User: How can a small protein grip a helical surface where greasy leucines and tryptophans lie among charged side chains? The target is a bacterial HxlR family transcriptional regulator, and the binder is a 71-residue, four-helix minibinder.

Target: MAKSPPKPGKKVRSSESGRPIMALLDLLGRRWALRIIWELREGPLRFRGLQEASGGLSPTLLNQRLRELREADAVELTDKGYRLTKDGEELFVVLAPLNDWAEKWALRTSNNEVT

Starting binder: SSEAEFWEALADLFRFLYEYGERKGLAALSRIIRALGGGPEEFRRAVSELDPEDARRLRSLMRRLRRAASQ

Modelled complex:
Amino acid sequence: MAKSPPKPGKKVRSSESGRPIMALLDLLGRRWALRIIWELREGPLRFRGLQEASGGLSPTLLNQRLRELREADAVELTDKGYRLTKDGEELFVVLAPLNDWAEKWALRTSNNEVT
Amino acid sequence: SSEAEFWEALADLFRFLYEYGERKGLAALSRIIRALGGGPEEFRRAVSELDPEDARRLRSLMRRLRRAASQ
């Protein structure tokens, strides 16, 4: 197996190479990874809370994604539940404008489709 | 079209960017990411510089994102 979607490892060394951006894109392109980050934007949620917020995501898949996000140091588990780490919060800040951009910029005003 | 559809379309965009960066290198990836953060003119110019297959895929992804965000 050449490599399964590489887990970024427990620490991403963005200062030493360009590979951190590639590992990040690989992780975020997995189903539900972005959704989990978004759901945690306002503070910790326990496993069941995340499952409910995600519309009933299966426990197996949710557990797998949480494990991957924790290994990437984007999410951590605390006594209050899962939360974004400092790195995860910085990632959310980068990602949050994309939702607004998609709703306001491209779709409301142009009447032209991107084709 | 729920929030789930939006986030999955965004995930597919990130998969495209990953694959693009693997094929074209980090400098080319950086230019596309920068164009995505710019206005419509910057986006159209960046798309016009892509190979036809990449251009079609990126346009299709933007259409999906636009549709999902309208909900």

Advisor: It has to cover nonpolar surface without burying unpaired charges. Initially, binder helix 1 lies along target Leu25, Leu34 and Trp38, while helix 4 meets the target around Ala102. All structures and binding effects here are computed predictions rather than measurements.

User: What happens with valine in place of Phe14 and asparagine in place of Ala69?

Advisor: Computed binding goes down. In helix 1, Phe14 nestles among target Leu25, Leu28, Leu34 and Leu95, while Ala69 in helix 4 meets target Ala102 and Glu103. Valine may be too short for that leucine cluster, but the variant cannot be placed reliably, and either substitution could be responsible.

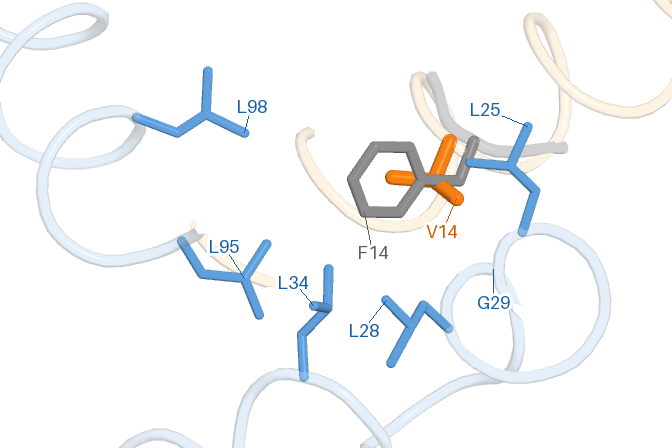
Valine in place of Phe14 near target Leu25, Leu28, Leu34 and Leu95, with the old side chain gray, the new orange and target residues blue. In every panel, a dashed line is a polar contact in that particular model; a bond that most other predictions lack is treated as absent in the text.

User: And tyrosine in place of both Leu10 and Arg63?

Advisor: This variant is expected to be a weaker binder. Leu10 in helix 1 rests against target Leu34 and Leu98, whereas Arg63 in helix 4 only grazes the target's tail. The new binding geometry is uncertain, though tyrosine might crowd those leucines.

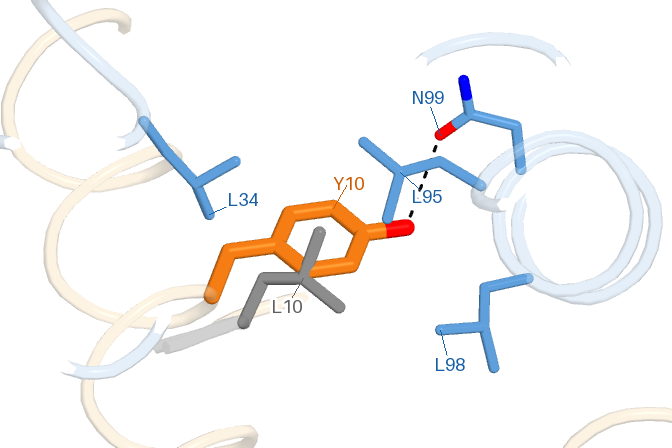
Tyrosine in place of Leu10, near target Leu34 and Leu98.

User: What about tyrosine in place of Leu17, leucine in place of Arg63 and serine in place of Ala69?

Advisor: Computed binding stays about level, so the starting design stands. Tyr17 keeps helix 1 against target Leu25, Leu63 finds no lasting partner, and Ser69 loosens the contact with target Ala102 and Glu103. Binder Leu26 gains target Ile21 as binder Leu29 loses target Leu25, perhaps an even trade.

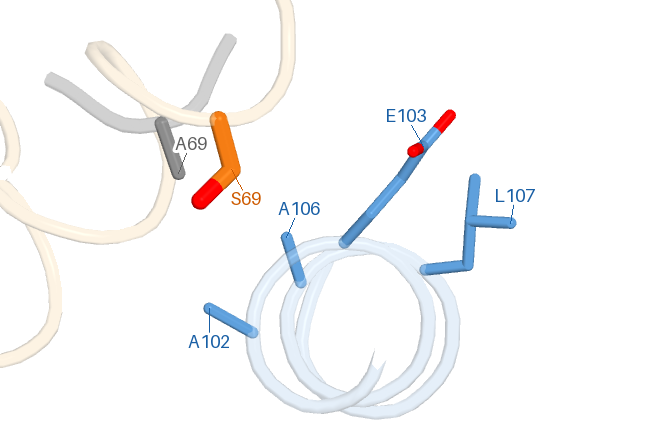
Serine in place of Ala69, near target Ala102, Glu103 and Ala106.

User: Leucine in place of Glu3, with tryptophan in place of Met62?

Advisor: Predicted binding is essentially unchanged, and neither is kept. Leu3 gives up glutamate's contact with target Trp38. In helix 4, the larger Trp62 retains target Trp101 and adds target Val114, which may compensate.

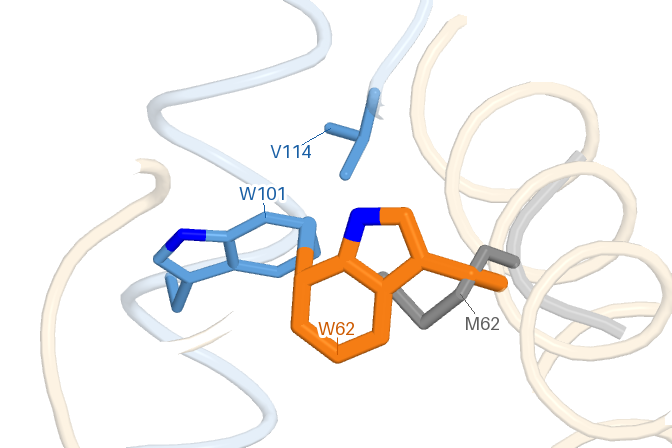
Tryptophan in place of Met62, near target Trp101 and Val114.

User: How about arginine in place of Tyr18 and valine in place of Pro40?

Advisor: The pair is predicted to weaken binding. Tyr18 in helix 1 covers target Met22, Leu25 and Asp26, and Pro40 in helix 3 brushes target Trp105. Arginine could in principle pair with the aspartate, but without a dependable model of the complex the cause stays open.

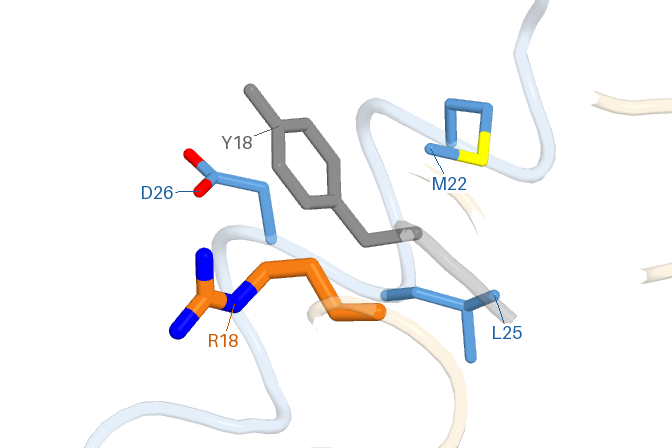
Arginine in place of Tyr18, near target Met22, Leu25 and Asp26.

User: And arginine in place of Glu8, with lysine in place of Leu10?

Advisor: Computed binding goes down, and no clear docking arrangement emerges. Glu8 skims target Arg31 and Trp32, so arginine there might be repelled. Lysine would bring a charge against target Leu34 and Leu98, where leucine offers a nonpolar match.

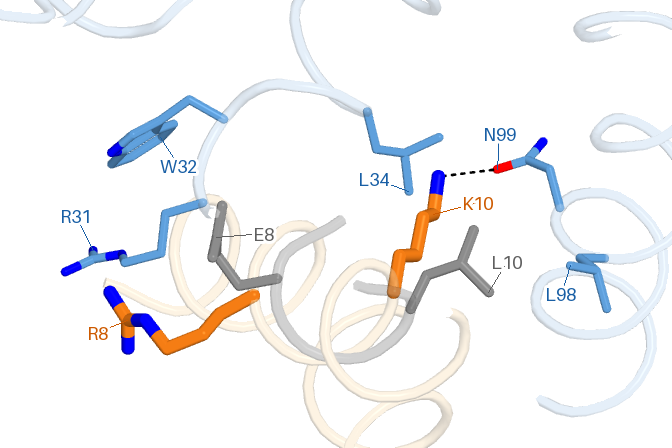
Lysine in place of Leu10 and arginine in place of Glu8, near target Arg31, Trp32, Leu34 and Leu98.

User: What of aspartate in place of Glu8, glycine in place of Ala11 and lysine in place of Tyr18?

Advisor: Computed binding hardly moves, leaving the start as the best design so far. Asp8 forms a salt bridge with target Arg35. Lys18 forms another with target Asp26, keeping target Leu25 but losing Met22. Gly11 lacks the methyl group that met target Gly29, whose backbone now hydrogen-bonds to binder Arg15. The polar gains may just offset the lost packing.

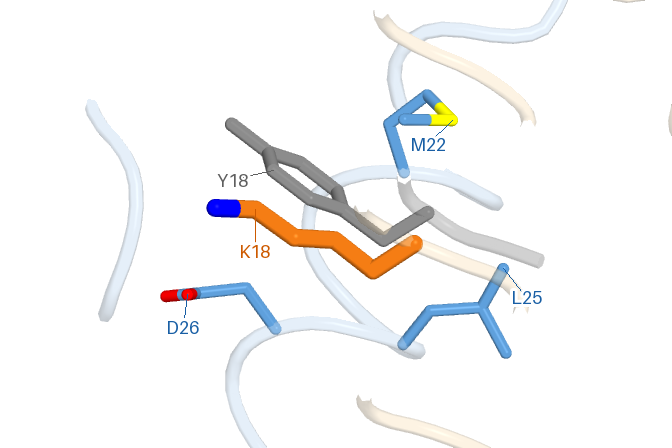
Lysine in place of Tyr18, near target Met22, Leu25 and Asp26.

User: Valine in place of Arg66, with arginine in place of Ser70?

Advisor: Computed binding goes up sharply, making this the best design so far. In helix 4, Val66 keeps arginine's contact with target Ala106 and adds target Trp105. Arg70 brushes target Glu103 and Ala106, where serine had no steady partner. Binder Phe6, Pro40 and Leu65 also gain target Leu98, Thr109 and Ala102, respectively. A compact nonpolar group plausibly suits the tryptophan ring, though the substitutions cannot be credited separately. Both carry forward.

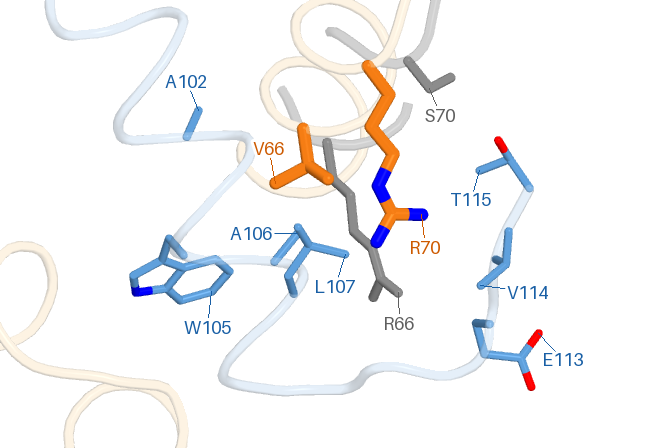
Valine in place of Arg66 and arginine in place of Ser70, near target Ala102, Trp105 and Ala106.

User: From there, what about phenylalanine in place of Trp7, glycine in place of Ala11 and leucine in place of Phe14?

Advisor: This is expected to be a weaker binder. Phe7 keeps target Trp38 and Leu95 but exchanges Leu34 for Phe92. Leu14 loses target Leu34 and Leu95, and Gly11 only skims target Gly29. Shrinking these helix 1 residues together may leave target Leu34 poorly covered, despite a new salt bridge from binder Glu8 to target Arg35.

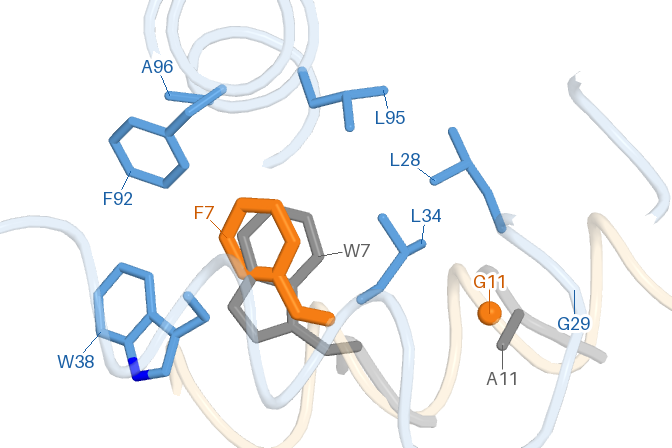
Phenylalanine in place of Trp7 and glycine in place of Ala11, near target Gly29, Leu34 and Trp38.

User: And phenylalanine in place of Trp7 and glycine in place of Ala11, with serine in place of Gly39?

Advisor: Computed binding goes down. Phe7 loses target Leu34 and Leu95 while gaining Phe92, and Gly11 again eases off target Gly29. In a binder loop, Ser39 drops glycine's faint contact with target Thr109. Retaining Phe14 does not rescue the combination.

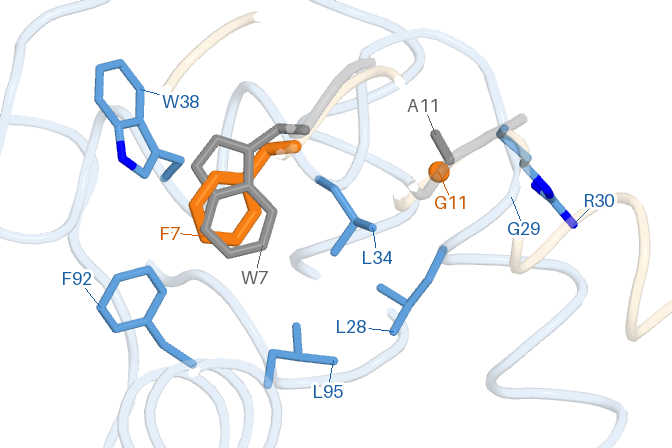
Phenylalanine in place of Trp7 and glycine in place of Ala11, near target Gly29, Trp38 and Phe92.

User: Isoleucine in place of Ala4, tryptophan in place of Tyr18 and arginine in place of Leu26?

Advisor: Together they are predicted to weaken binding. Ile4 settles against target Arg35 and Trp38, reaching further than alanine, and Trp18 keeps tyrosine's partners. However, Arg26 in helix 2 loses leucine's hold on target Arg19 and Met22, possibly through charge repulsion.

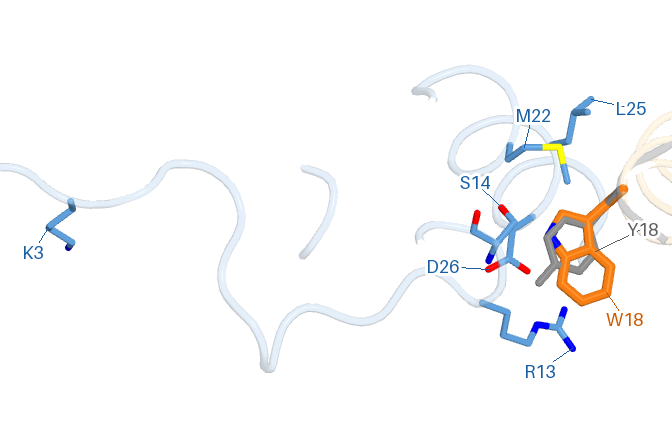
Tryptophan in place of Tyr18, near target Met22, Leu25 and Asp26.

User: What about histidine in place of Trp7 and tyrosine in place of Leu26?

Advisor: Computed binding goes down steeply. Trp7 spans target Leu34, Trp38 and Leu95, whereas the smaller, more polar histidine only grazes target Leu34 and Arg35. Tyr26 trades target Met22 for Ile21. Losing the broad indole ring is the likelier cost.

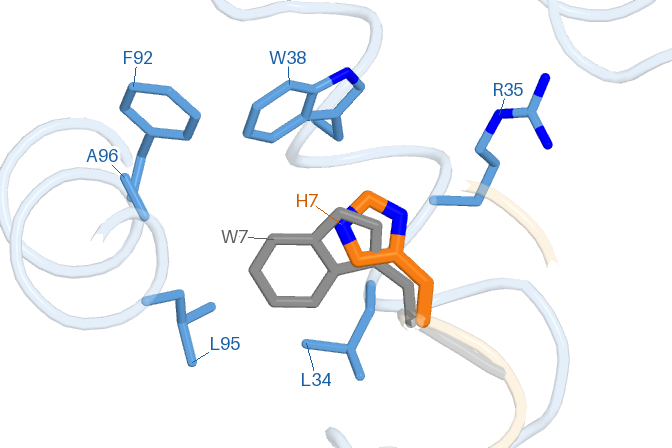
Histidine in place of Trp7, near target Leu34, Arg35, Trp38 and Leu95.

User: Asparagine in place of Phe6, isoleucine in place of Ala11 and tryptophan in place of Tyr18?

Advisor: This variant is expected to be a much weaker binder, and its position on the target is unresolved. Asparagine removes a helix 1 ring that lies against target Leu98 and Asn99, while isoleucine may not fit where alanine approaches target Gly29. Trp18's share is unknown.

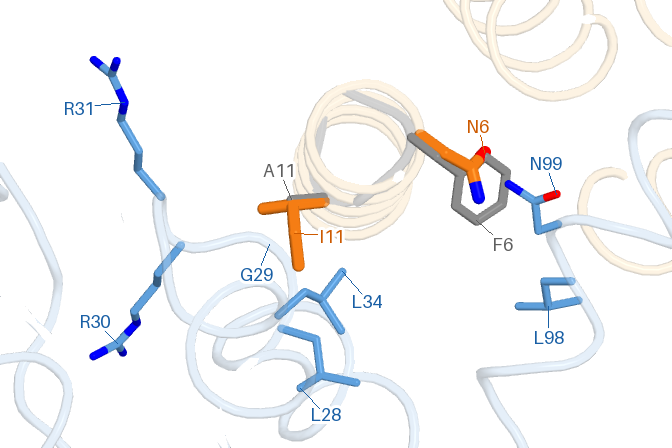
Isoleucine in place of Ala11 and asparagine in place of Phe6, overlaid on the earlier design's pose near target Gly29, Leu98 and Asn99.

User: How about alanine in place of Leu26 and asparagine in place of Pro40?

Advisor: Computed binding goes down. Ala26 loses target Met22 and scarcely reaches Arg19. Asn40 swaps proline's contact with target Thr109 for Arg108, hydrogen-bonding to its backbone, and binder Leu65 leaves target Ala102. New hydrogen bonding apparently fails to repay the lost nonpolar contact.

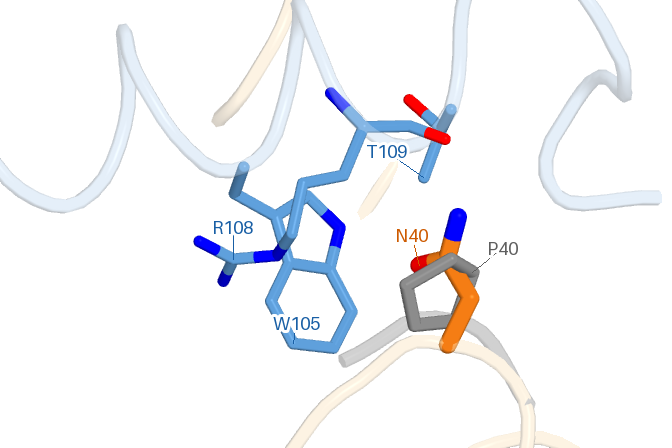
Asparagine in place of Pro40, near target Trp105, Arg108 and Thr109.

User: And methionine in place of Glu3, leucine in place of Phe14 and isoleucine in place of Leu36?

Advisor: These are predicted to strengthen binding greatly, and all carry forward in the best design so far. Glu3 had only been brushing target Trp38; the long, nonpolar Met3 lies against it and target Asn99. In helix 2, Ile36 turns glancing contacts into packing against target Trp101 and a hydrogen bond from its own backbone to target Trp105. Binder Glu8 also hydrogen-bonds to the backbone of target Trp32. Leu14 keeps only target Leu25 and Leu28, so it may be tolerated rather than helpful.

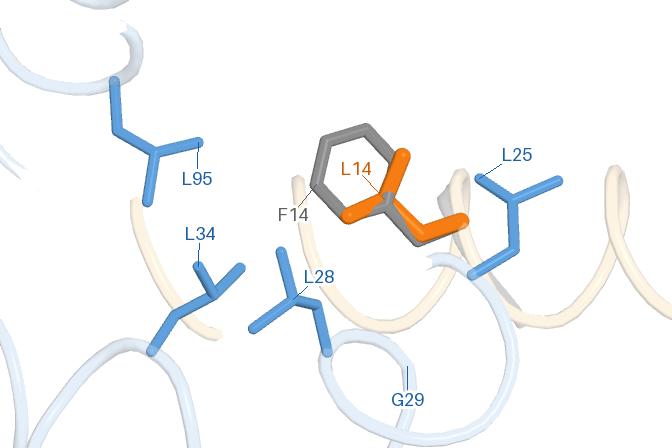
Leucine in place of Phe14, near target Leu25, Leu28, Leu34 and Leu95.

User: On that design, what about methionine in place of both Arg15 and Ile36?

Advisor: Computed binding goes down a long way. Met15 preserves helix 1's contact with target Gly29, though without arginine's charge. Met36 keeps the backbone hydrogen bond but loses target Trp101, and binder Pro40 leaves target Trp105. Isoleucine's branched shape may fit these rings better, but the lost charge could also matter.

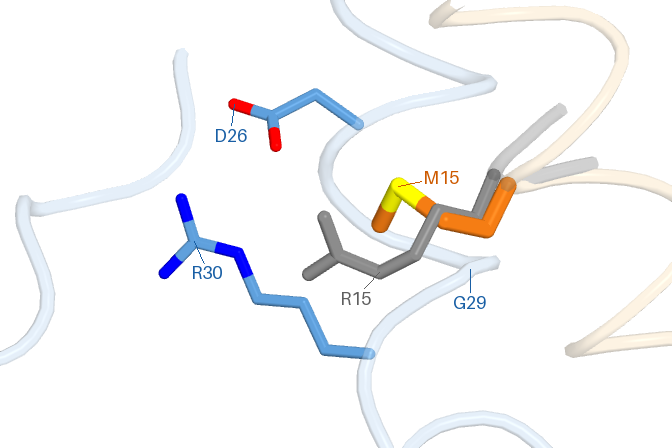
Methionine in place of Arg15, near target Asp26, Gly29 and Arg30.

User: Phenylalanine in place of Trp7, with leucine in place of Gly37?

Advisor: The result is expected to be a far weaker binder. Phe7 retains tryptophan's partners, and Leu37 in helix 2 meets target Trp101 more fully than glycine. Yet binder Glu8 loses target Trp32 and binder Leu17 loses target Leu25, suggesting that helix 1 sits less snugly.

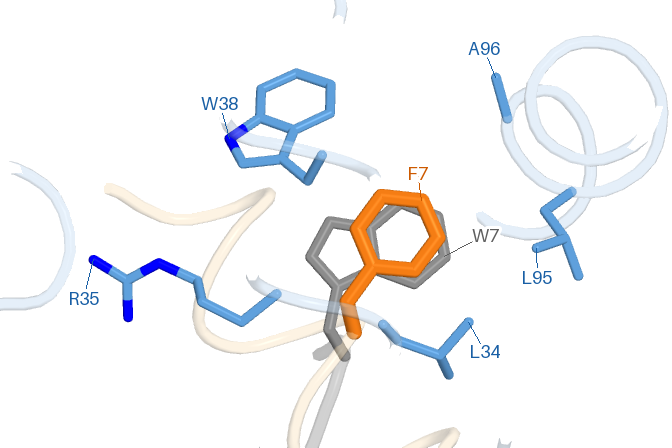
Phenylalanine in place of Trp7, near target Leu34, Trp38 and Leu95.

User: What about phenylalanine in place of both Trp7 and Tyr20?

Advisor: This is predicted to weaken binding severely. Phe7 loses target Leu95, binder Glu8 releases target Trp32, and binder Leu65 leaves target Ala102. Neither ring at binder position 20 makes lasting target contact, which points toward position 7.

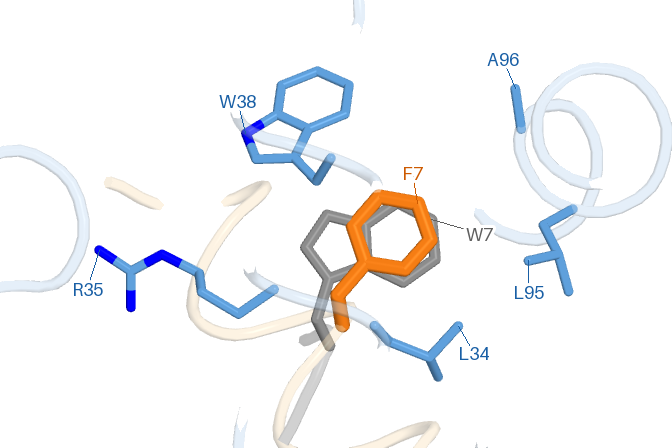
Phenylalanine in place of Trp7, beside target Leu34, Arg35 and Trp38.

User: And phenylalanine in place of Trp7, alanine in place of Ser30 and serine in place of Gly39?

Advisor: Computed binding goes down sharply. Phe7 keeps the same partners, position 30 in helix 2 stays off the interface, and Ser39 loses a faint touch on target Trp105. These local contacts hardly explain the drop, though binder Glu8, Pro40 and Ala69 also lose packing against target Trp32, Trp105 and Glu103, respectively.

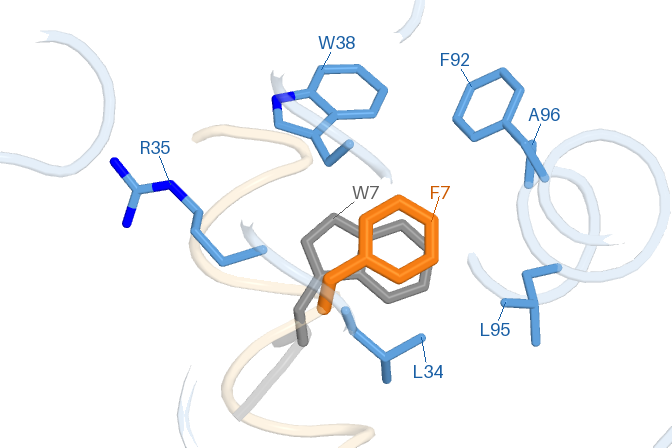
Phenylalanine in place of Trp7, among target Leu34, Trp38, Phe92 and Leu95.

User: Which design comes out best overall?

Advisor: The one carrying Met3, Leu14, Ile36, Val66 and Arg70, which is expected to be a much stronger binder than the start.

Final binder: SSMAEFWEALADLLRFLYEYGERKGLAALSRIIRAIGGGPEEFRRAVSELDPEDARRLRSLMRRLVRAARQ

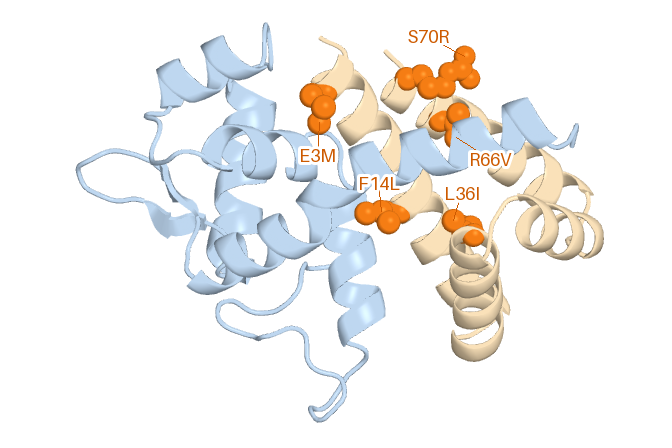
The whole final complex, with the target pale blue, the binder pale orange and side chains that differ from the start as orange spheres.

User: So what does this target want from a binder?

Advisor: The predictions favor close nonpolar coverage of two patches, although substitutions always come in groups, so individual preferences are inferences.

On the patch running from target Met22 to Trp38, they favor binder methionine at 3, phenylalanine at 6, tryptophan at 7, a small alanine at 11, and leucines at 10, 14 and 26. Position 14 also accommodates phenylalanine. Binder Tyr18 covers the edge by target Asp26, where lysine is tolerated in one combination. Around target Trp101 and Trp105, they favor branched isoleucine at binder position 36 and valine at 66, supported by proline at 40.

The clearest thing to avoid is replacing binder Trp7, since computed binding goes down in every variant that does so. The predictions also disfavor combinations with charge or a bulky ring at 10 or 26, alanine at 26, or a small polar residue at 6 alongside bulk at 11. New salt bridges and hydrogen bonds do not reliably make up for lost packing.